Substitutions in a minibinder against a Gemmatimonadota protein

The target is the ribosomal protein eL8/eL30/eS12/Gadd45 domain-containing protein from Gemmatimonadota.

Target sequence: MSDGETLPPTLNEVMRRKVLGLVGLGARGRLVVIGVEQTKIAAQKGSLQLVLVAQDVSRHSLEKVVPVLRARKVEMVEWPSAAELGGAVGRDTTATIGIVDQALARGIRGAMAGATPAGDATRVSR

Starting minibinder sequence: MTLRERFVAEGERLREKYPRVKIETEFENENTGSIFVEGPGIGRITYFVSLRNERKFDKTIAAADAFIKKVDRMVKFQEALAAQ

This is the structural model for those sequences.
């Protein structure tokens, strides 16, 4: 009947699209910071709720930011690709997106776990 | 019980309670543990758990538990749909 090992590709794509859509809305609303330098600064200031880290960049590329995320106990998500994160915010690539808005972070967590509020659209405060 | 001992126990509890979700734990240093959670089609989520502040420890464990529970429910739902 079913091998049950992974989610069907369509559902994984729906979750990815929801998360990236929320990221894009957040960028338009200035609710995120983009790139390793801005993410590190936001982490040092204590303003980060969540960080998305591209799964296809090396740990060496992130060596300046991860220790700060660890020290500040900022939740870190290694997913999806640098190209997908960049595309969501109008760039070719980015290694990181830092989420500063609490409601946006909650929406992203819900979309990743499949517990999305009714409908596909997510509100961001602006 | 120390927060280090509690961290080990919490990792075991989470893995036993949510066997459908891949959950790994490790000590980063004397002050911090990490919980790594892999969800379906999502990479790796890392929770940094304080081993020095009980309130922060409890808050992070609760946040991880809540997220893992949602992932577990999603996997159960998908398995039920696939079995139809």
């Amino acid at each position: 009947m079913s091998d049950g090992e992974t989610l069907p590709p369509t559902l994984n794509e729906v979750m990815r699209r929801k998360v990236l859509g929320l990221v894009g809305l957040g960028a338009r609303g200035r609710l995120v910071v983009i790139g390793v330098e801005q993410t590190k600064i936001a982490a040092q200031k204590g303003s980060l709720q969540l960080v998305l880290v591209a799964q296809d960049v090396s740990r060496h590329s992130l060596e300046k930011v991860v220790p700060v995320l660890r020290a500040r106990k900022v939740e870190m998500v290694e997913w999806p690709s640098a190209a997908e994160l960049g595309g969501a915010v109008g760039r070719d690539t980015t290694a990181t997106i830092g989420i500063v808005d609490q409601a946006l972070a909650r929406g992203i967590r819900g979309a990743m776990a499949g517990a999305t509020p009714a409908g596909d659209a997510t509100r961001v405060s602006r | 019980m120390t927060l280090r001992e509690r961290f080990v126990a919490e990792g075991e509890r989470l893995r036993e309670k949510y066997p459908r979700v891949k959950i790994e734990t490790e000590f980063e240093n004397e002050n911090t543990g990490s919980i790594f959670v892999e969800g379906p089609g999502i990479g790796r989520i890392t929770y940094f758990v304080s081993l020095r502040n009980e309130r922060k420890f409890d808050k992070t464990i609760a946040a991880a538990d809540a997220f893992i529970k949602k992932v577990d429910r999603m996997v159960k739902f998908q398995e039920a749909l696939a079995a139809q």

All structures and changes in binding here are computed, not measured in a laboratory.

1. True or false: making Y47N and F48D together in the binder strengthens binding. False; predicted binding is far weaker. In the starting design, these neighbours on strand 3 both reach the target: Y47 hydrogen-bonds to its E75, and F48 rests against its L69, R70 and K73. With small polar side chains in their place, the binder cannot be reliably positioned. Lost aromatic surface is a likely cause, though neither substitution can be blamed alone. The starting design remains the baseline.

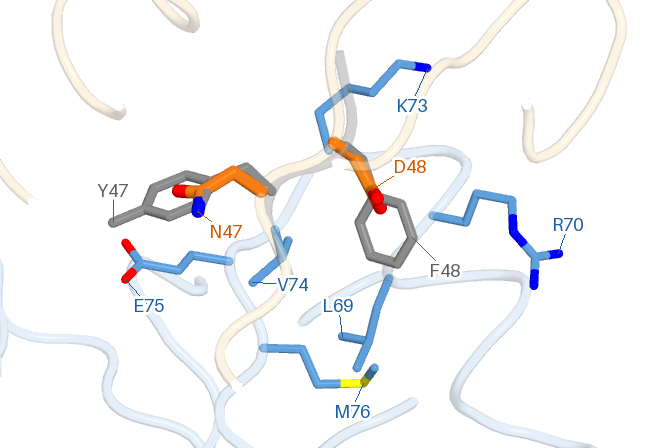
Y47N and F48D are laid onto the earlier pose, with old side chains gray, new ones orange and target residues, including L69, R70, K73 and E75, blue. These views use one predicted model apiece and draw its polar contacts as dashes; the text goes by what most predictions agree on, which may be fewer bonds.

2. Is the binder worse than the baseline after A83R? No, it is predicted to bind about the same. Neither alanine nor arginine keeps hold of the target from this spot at the end of helix 2. Elsewhere, binder R44 gains a salt bridge to target E78, with no evident benefit, and A83 stays.

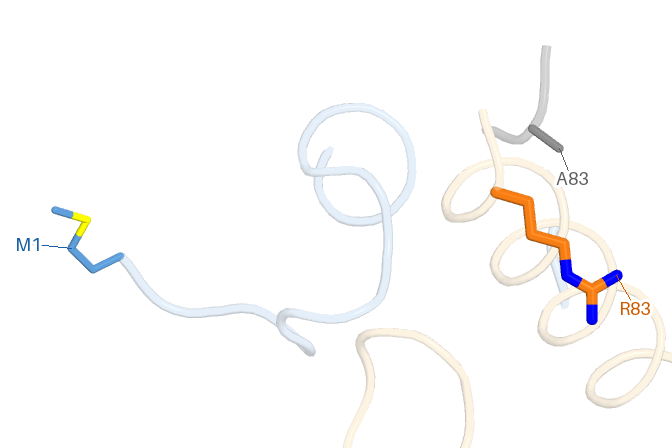
A83R is shown with target M1.

3. Is the binder improved by R44M? It appears not; modelled binding worsens sharply. On strand 3, R44 lies against target E78 and pairs with it backbone to backbone, whereas the methionine variant has no dependable placement. Methionine could make the same backbone hydrogen bond, so the missing positive charge beside the glutamate is the likelier problem.

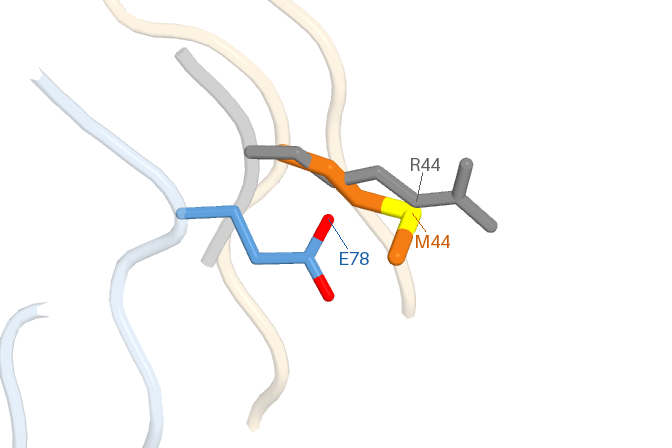
R44M is shown beside target E78.

4. True or false: T32W with F48L strengthens binding. False; it is expected to be much weaker. T32, on strand 2, hydrogen-bonds to target K73, a residue that binder F48 also touches. After both substitutions, it is unclear where the binder sits. Crowding by tryptophan, loss of the phenyl ring, or both could be responsible.

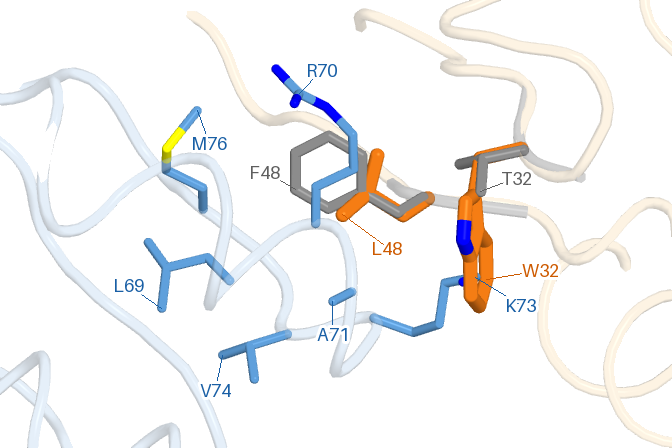
T32W and F48L are laid onto the earlier pose near target L69, R70, K73 and M76.

5. Does F67Y leave a worse binder than the baseline? No, predicted binding is better. Either ring, projecting from helix 2, sits against target M112 and A113, and the added hydroxyl shows no hydrogen bond to the target. Binder R44 gains a salt bridge to target E78, while binder Y47 loses its hydrogen bond to target E75. These contacts do not clearly explain the gain. F67Y joins the baseline.

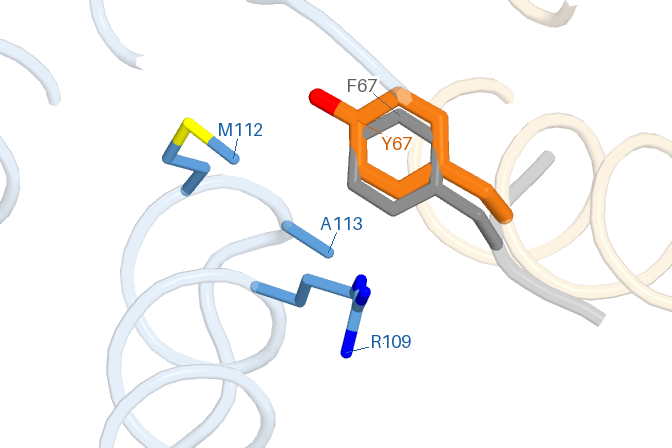
F67Y is shown with target R109, M112 and A113.

6. Is the binder improved by I45L and F48W? It appears so, in the prediction. Both are on strand 3, where leucine meets target V77 just as isoleucine does. Tryptophan keeps phenylalanine's contacts with target L69, R70, K73 and M76, extends to V66 and V74, and hydrogen-bonds to the V74 backbone. Its broader ring and NH donor plausibly suit this patch, although the pair does not isolate their effect. Both substitutions are carried forward.

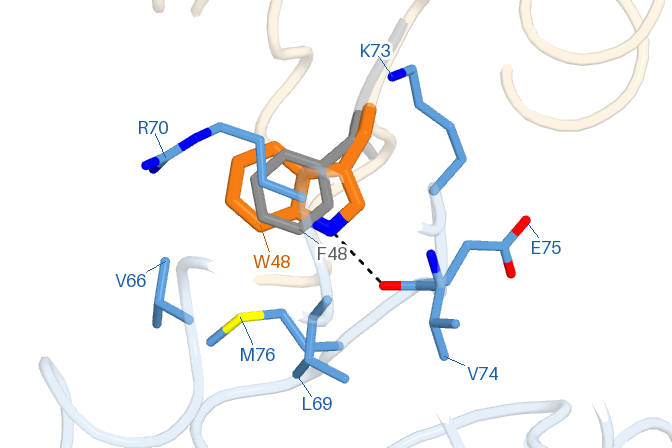
F48W is shown among target V66, L69, R70, K73, V74 and M76.

7. True or false: Y47Q strengthens binding. False; computed binding gets far weaker. The baseline's tyrosine lies against target E75, and glutamine keeps that contact and even adds a hydrogen bond. Next door, however, binder W48 loses touch with target V66. Perhaps a hydrogen bond from a flexible side chain, in competition with water, cannot replace the support that tyrosine provides.

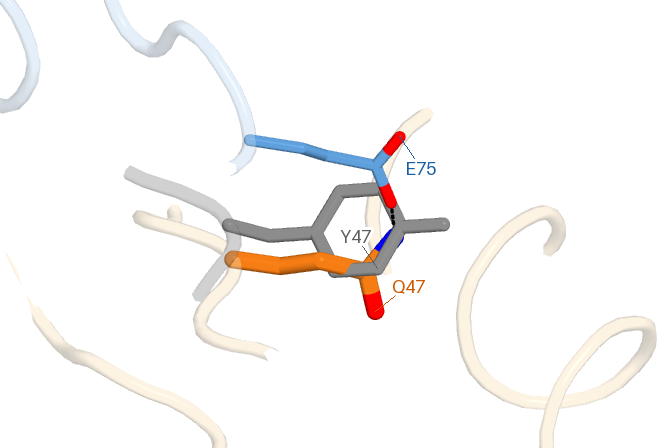
Y47Q is shown beside target E75.

8. Is the binder worse than the baseline after G39L? No, it is modelled to bind better. Glycine on strand 2 makes no lasting contact, while leucine reaches target M112. Nearby, binder P40 settles against target T116 and P117, and binder I42 against target A115. The added hydrophobic contact probably helps, and G39L enters the baseline.

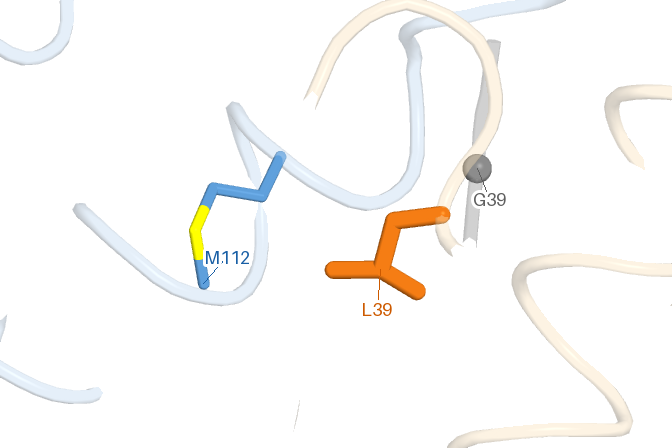
G39L is shown with target M112.

9. Do L45V and T46I together improve the binder? It appears not; predicted binding falls steeply. On strand 3, valine meets target E75 and V77, where leucine only grazes the surface. Isoleucine preserves threonine's backbone hydrogen bond to target M76 and adds contact with M76 and E78. Meanwhile, binder P40 and I42 let go of target residues 115 to 117. The cause is uncertain, but more local contact evidently need not make a better design.

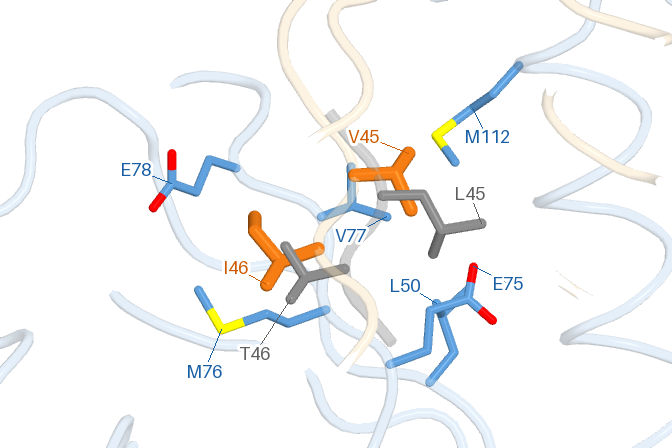
L45V and T46I are shown with target L50, E75, M76, V77 and E78.

10. True or false: Y67F with Q78M strengthens binding. False; predicted binding is essentially unchanged. In the current baseline, Y67 hydrogen-bonds to the backbone of target R109 and A113, and phenylalanine touches both without those bonds. Further along helix 2, position 78 trades target T116 for L11, and the binder shifts. The hydroxyl seems dispensable in this combination, and the baseline stands.

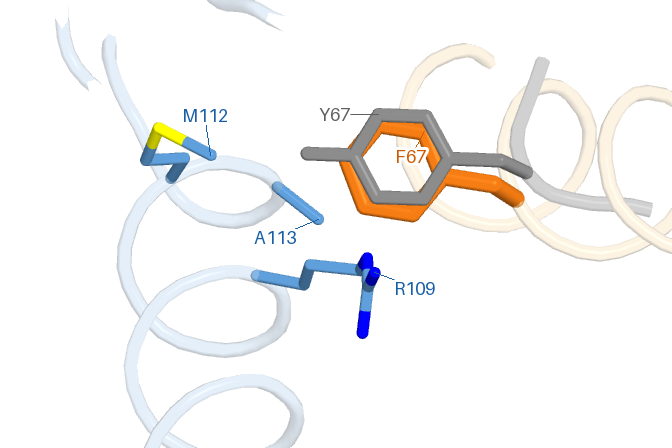
Y67F is shown with target R109, M112 and A113.

11. Is the binder worse after P40W and G43H? Yes, it is expected to bind far worse. In the loop, tryptophan exchanges proline's partners, target T116 and P117, for L7, M15, A113 and the M112 backbone. On strand 3, histidine engages target E78 and W79, which glycine merely brushes. The binder moves, and its Y67 loses its hydrogen bonds to the target. The combined bulk may force a poorer fit.

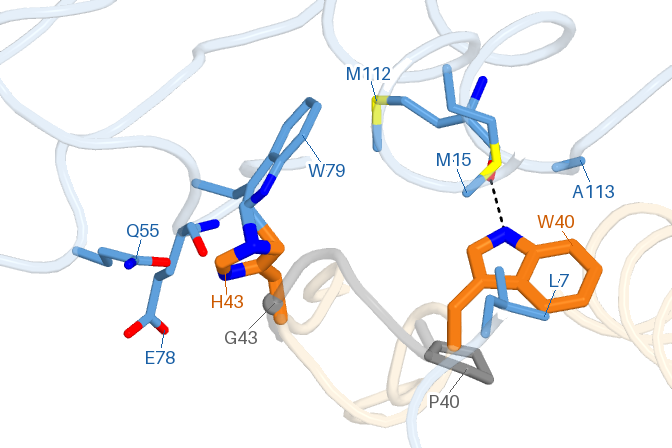
P40W and G43H are shown near target L7, M15, E78, W79 and M112, with the old binder laid onto the new pose.

12. Is the binder improved by L39W? It appears not; computed binding worsens. Where leucine rests on target M112, tryptophan hydrogen-bonds to that residue's backbone and leans on target M15 and A113. Binder P40 and I42 lose their contacts with target residues 115 to 117. This site seems to reward a moderate hydrophobic side chain more than a large ring.

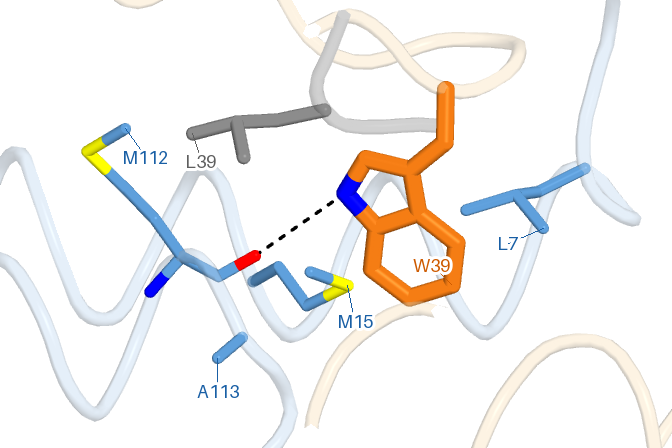
L39W is shown with target L7, M15, M112 and A113.

13. True or false: R44K strengthens binding. False; modelled binding is about the same. Lysine retains both the backbone pairing and the salt bridge with target E78. Set beside the methionine variant, this suggests that positive charge matters more than arginine's particular shape. The baseline keeps R44.

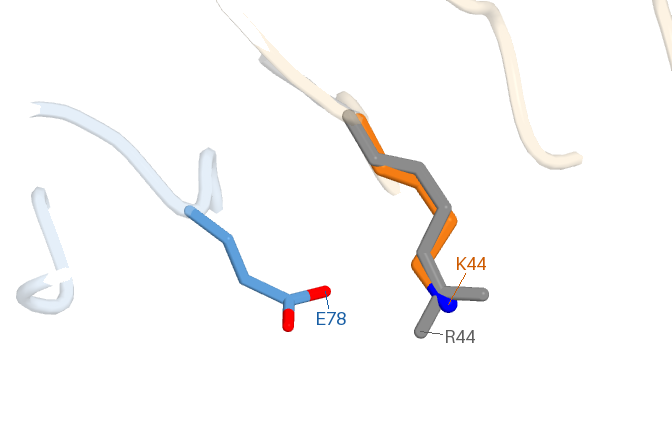
R44K is shown beside target E78.

14. Does T32R make a worse binder than the baseline? Yes, it is predicted to bind worse. Threonine touches target R70 and hydrogen-bonds to target K73. Arginine still touches R70, but gives up the hydrogen bond and brings like charges together, which probably suits this basic patch poorly.

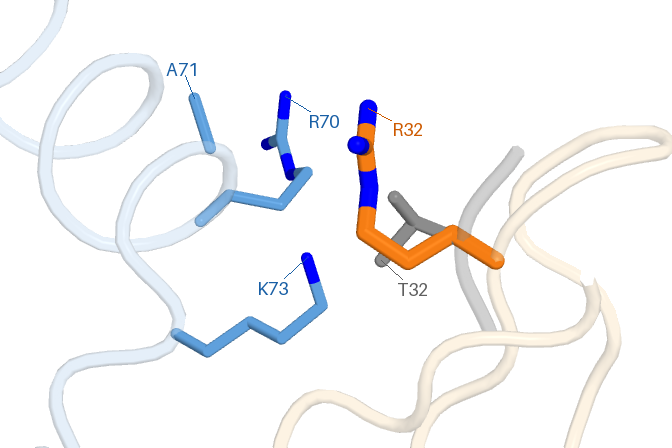
T32R is shown with target R70, A71 and K73.

15. Is the binder improved by G41W? It appears not; predicted binding hardly changes. This loop glycine only skims the target, whereas tryptophan spreads over target L7, L11, N12 and M15. In exchange, binder P40 and I42 release target residues 115 to 117. Gains and losses may cancel, and G41 stays.

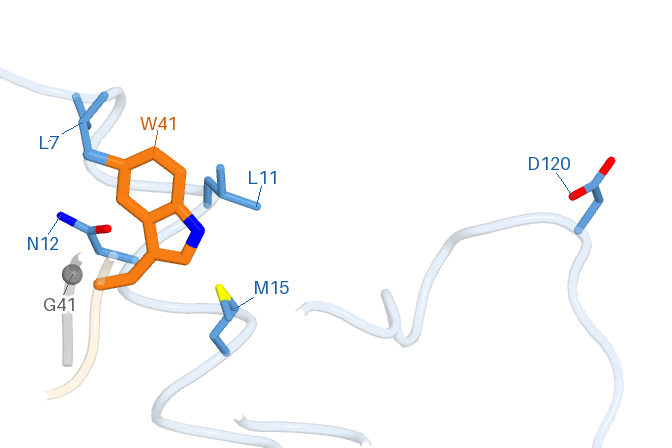
G41W is shown with target L7, L11, N12 and M15.

16. True or false: L39F with Y47F strengthens binding. False; it is computed to be far weaker. Position 39 switches from target M112 to M15, and the contacts with target residues 115 to 117 disappear again. F47 still lies against target E75, though without a hydroxyl. A poor fit for rings at position 39 would agree with L39W, but either substitution could contribute.

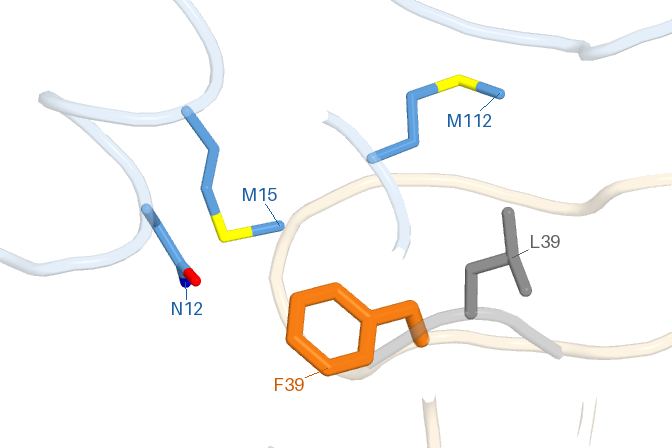
L39F is shown with target N12, M15 and M112.

17. Is the binder worse than the baseline after Y67H? No, it is expected to bind about as well. Histidine keeps the contact and backbone hydrogen bond with target R109 but loses those with target A113. The contacts of binder P40 and I42 with target residues 115 to 117 vanish here too, so their loss alone cannot explain the weaker variants. Y67 is retained.

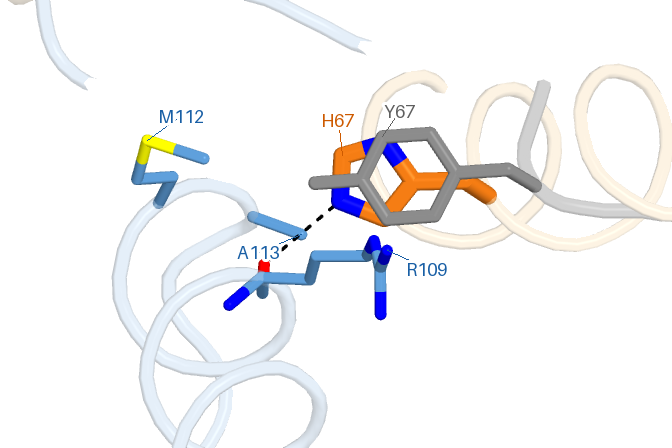
Y67H is shown with target R109, M112 and A113.

18. Does W48D improve the binder? It appears not; modelled binding worsens. Aspartate forms a salt bridge with target R70 and still touches K73, but gives up target V66, L69, V74 and M76, along with the backbone hydrogen bond. Complementary charge apparently cannot make up for uncovering this hydrophobic surface.

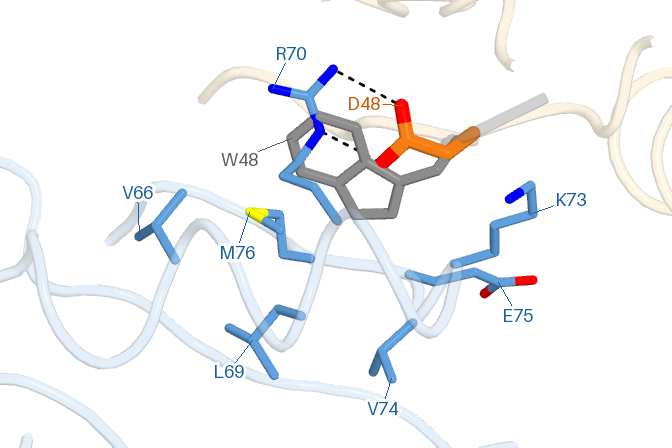
W48D is shown among target V66, L69, R70, K73, V74 and M76.

19. True or false: E54K strengthens binding. False; predicted binding is essentially unchanged. Neither side chain makes a persistent target contact from this position on helix 2, which probably explains why reversing the charge matters so little. The substitution is not kept.

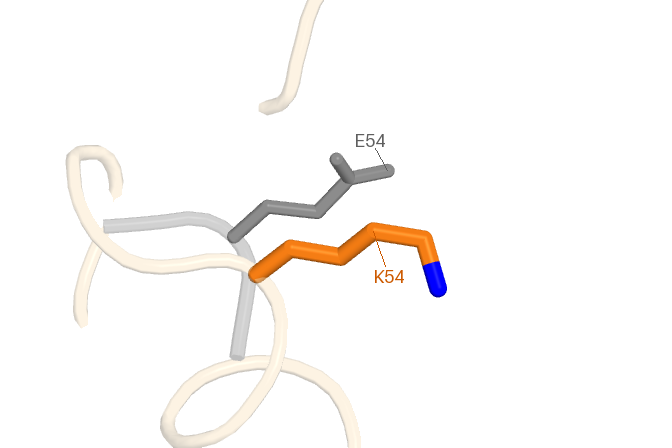
E54K is shown with no target residue near enough to draw.

The best design overall carries G39L, I45L, F48W and F67Y, and is predicted to bind far better than the start, with a confidently modelled interface.

Final sequence: MTLRERFVAEGERLREKYPRVKIETEFENENTGSIFVELPGIGRLTYWVSLRNERKFDKTIAAADAYIKKVDRMVKFQEALAAQ

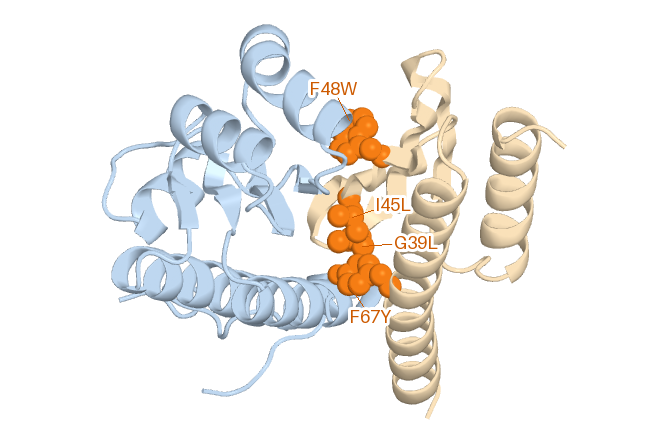
The final complex is shown with the target pale blue, the binder pale orange and the side chains that differ from the start as orange spheres.

What, then, does this target want from a binder? The predictions favor a strand that pairs through the backbone of binder positions 44 and 46 with target E78 and M76. Along it, they favor arginine or lysine at 44, tyrosine at 47 against target E75, and a large aromatic at 48, where tryptophan covers the patch around target L69 and V74. Beside that patch, the best design keeps E28 and T32 as acidic and small polar partners for target R70 and K73. Leucine at binder position 39 suits target M112, and at 67 a ring with a polar group, tyrosine or histidine, serves near target R109.

The predictions argue against removing the binder's positive charge at 44, adding one at 32, putting smaller polar residues at 47 or 48, or enlarging 39 to tryptophan. The pairs L45V with T46I, P40W with G43H, L39F with Y47F, and T32W with F48L also fare badly, while the substitutions at 54 and 83, which make no lasting contact with the target, offer no predicted gain.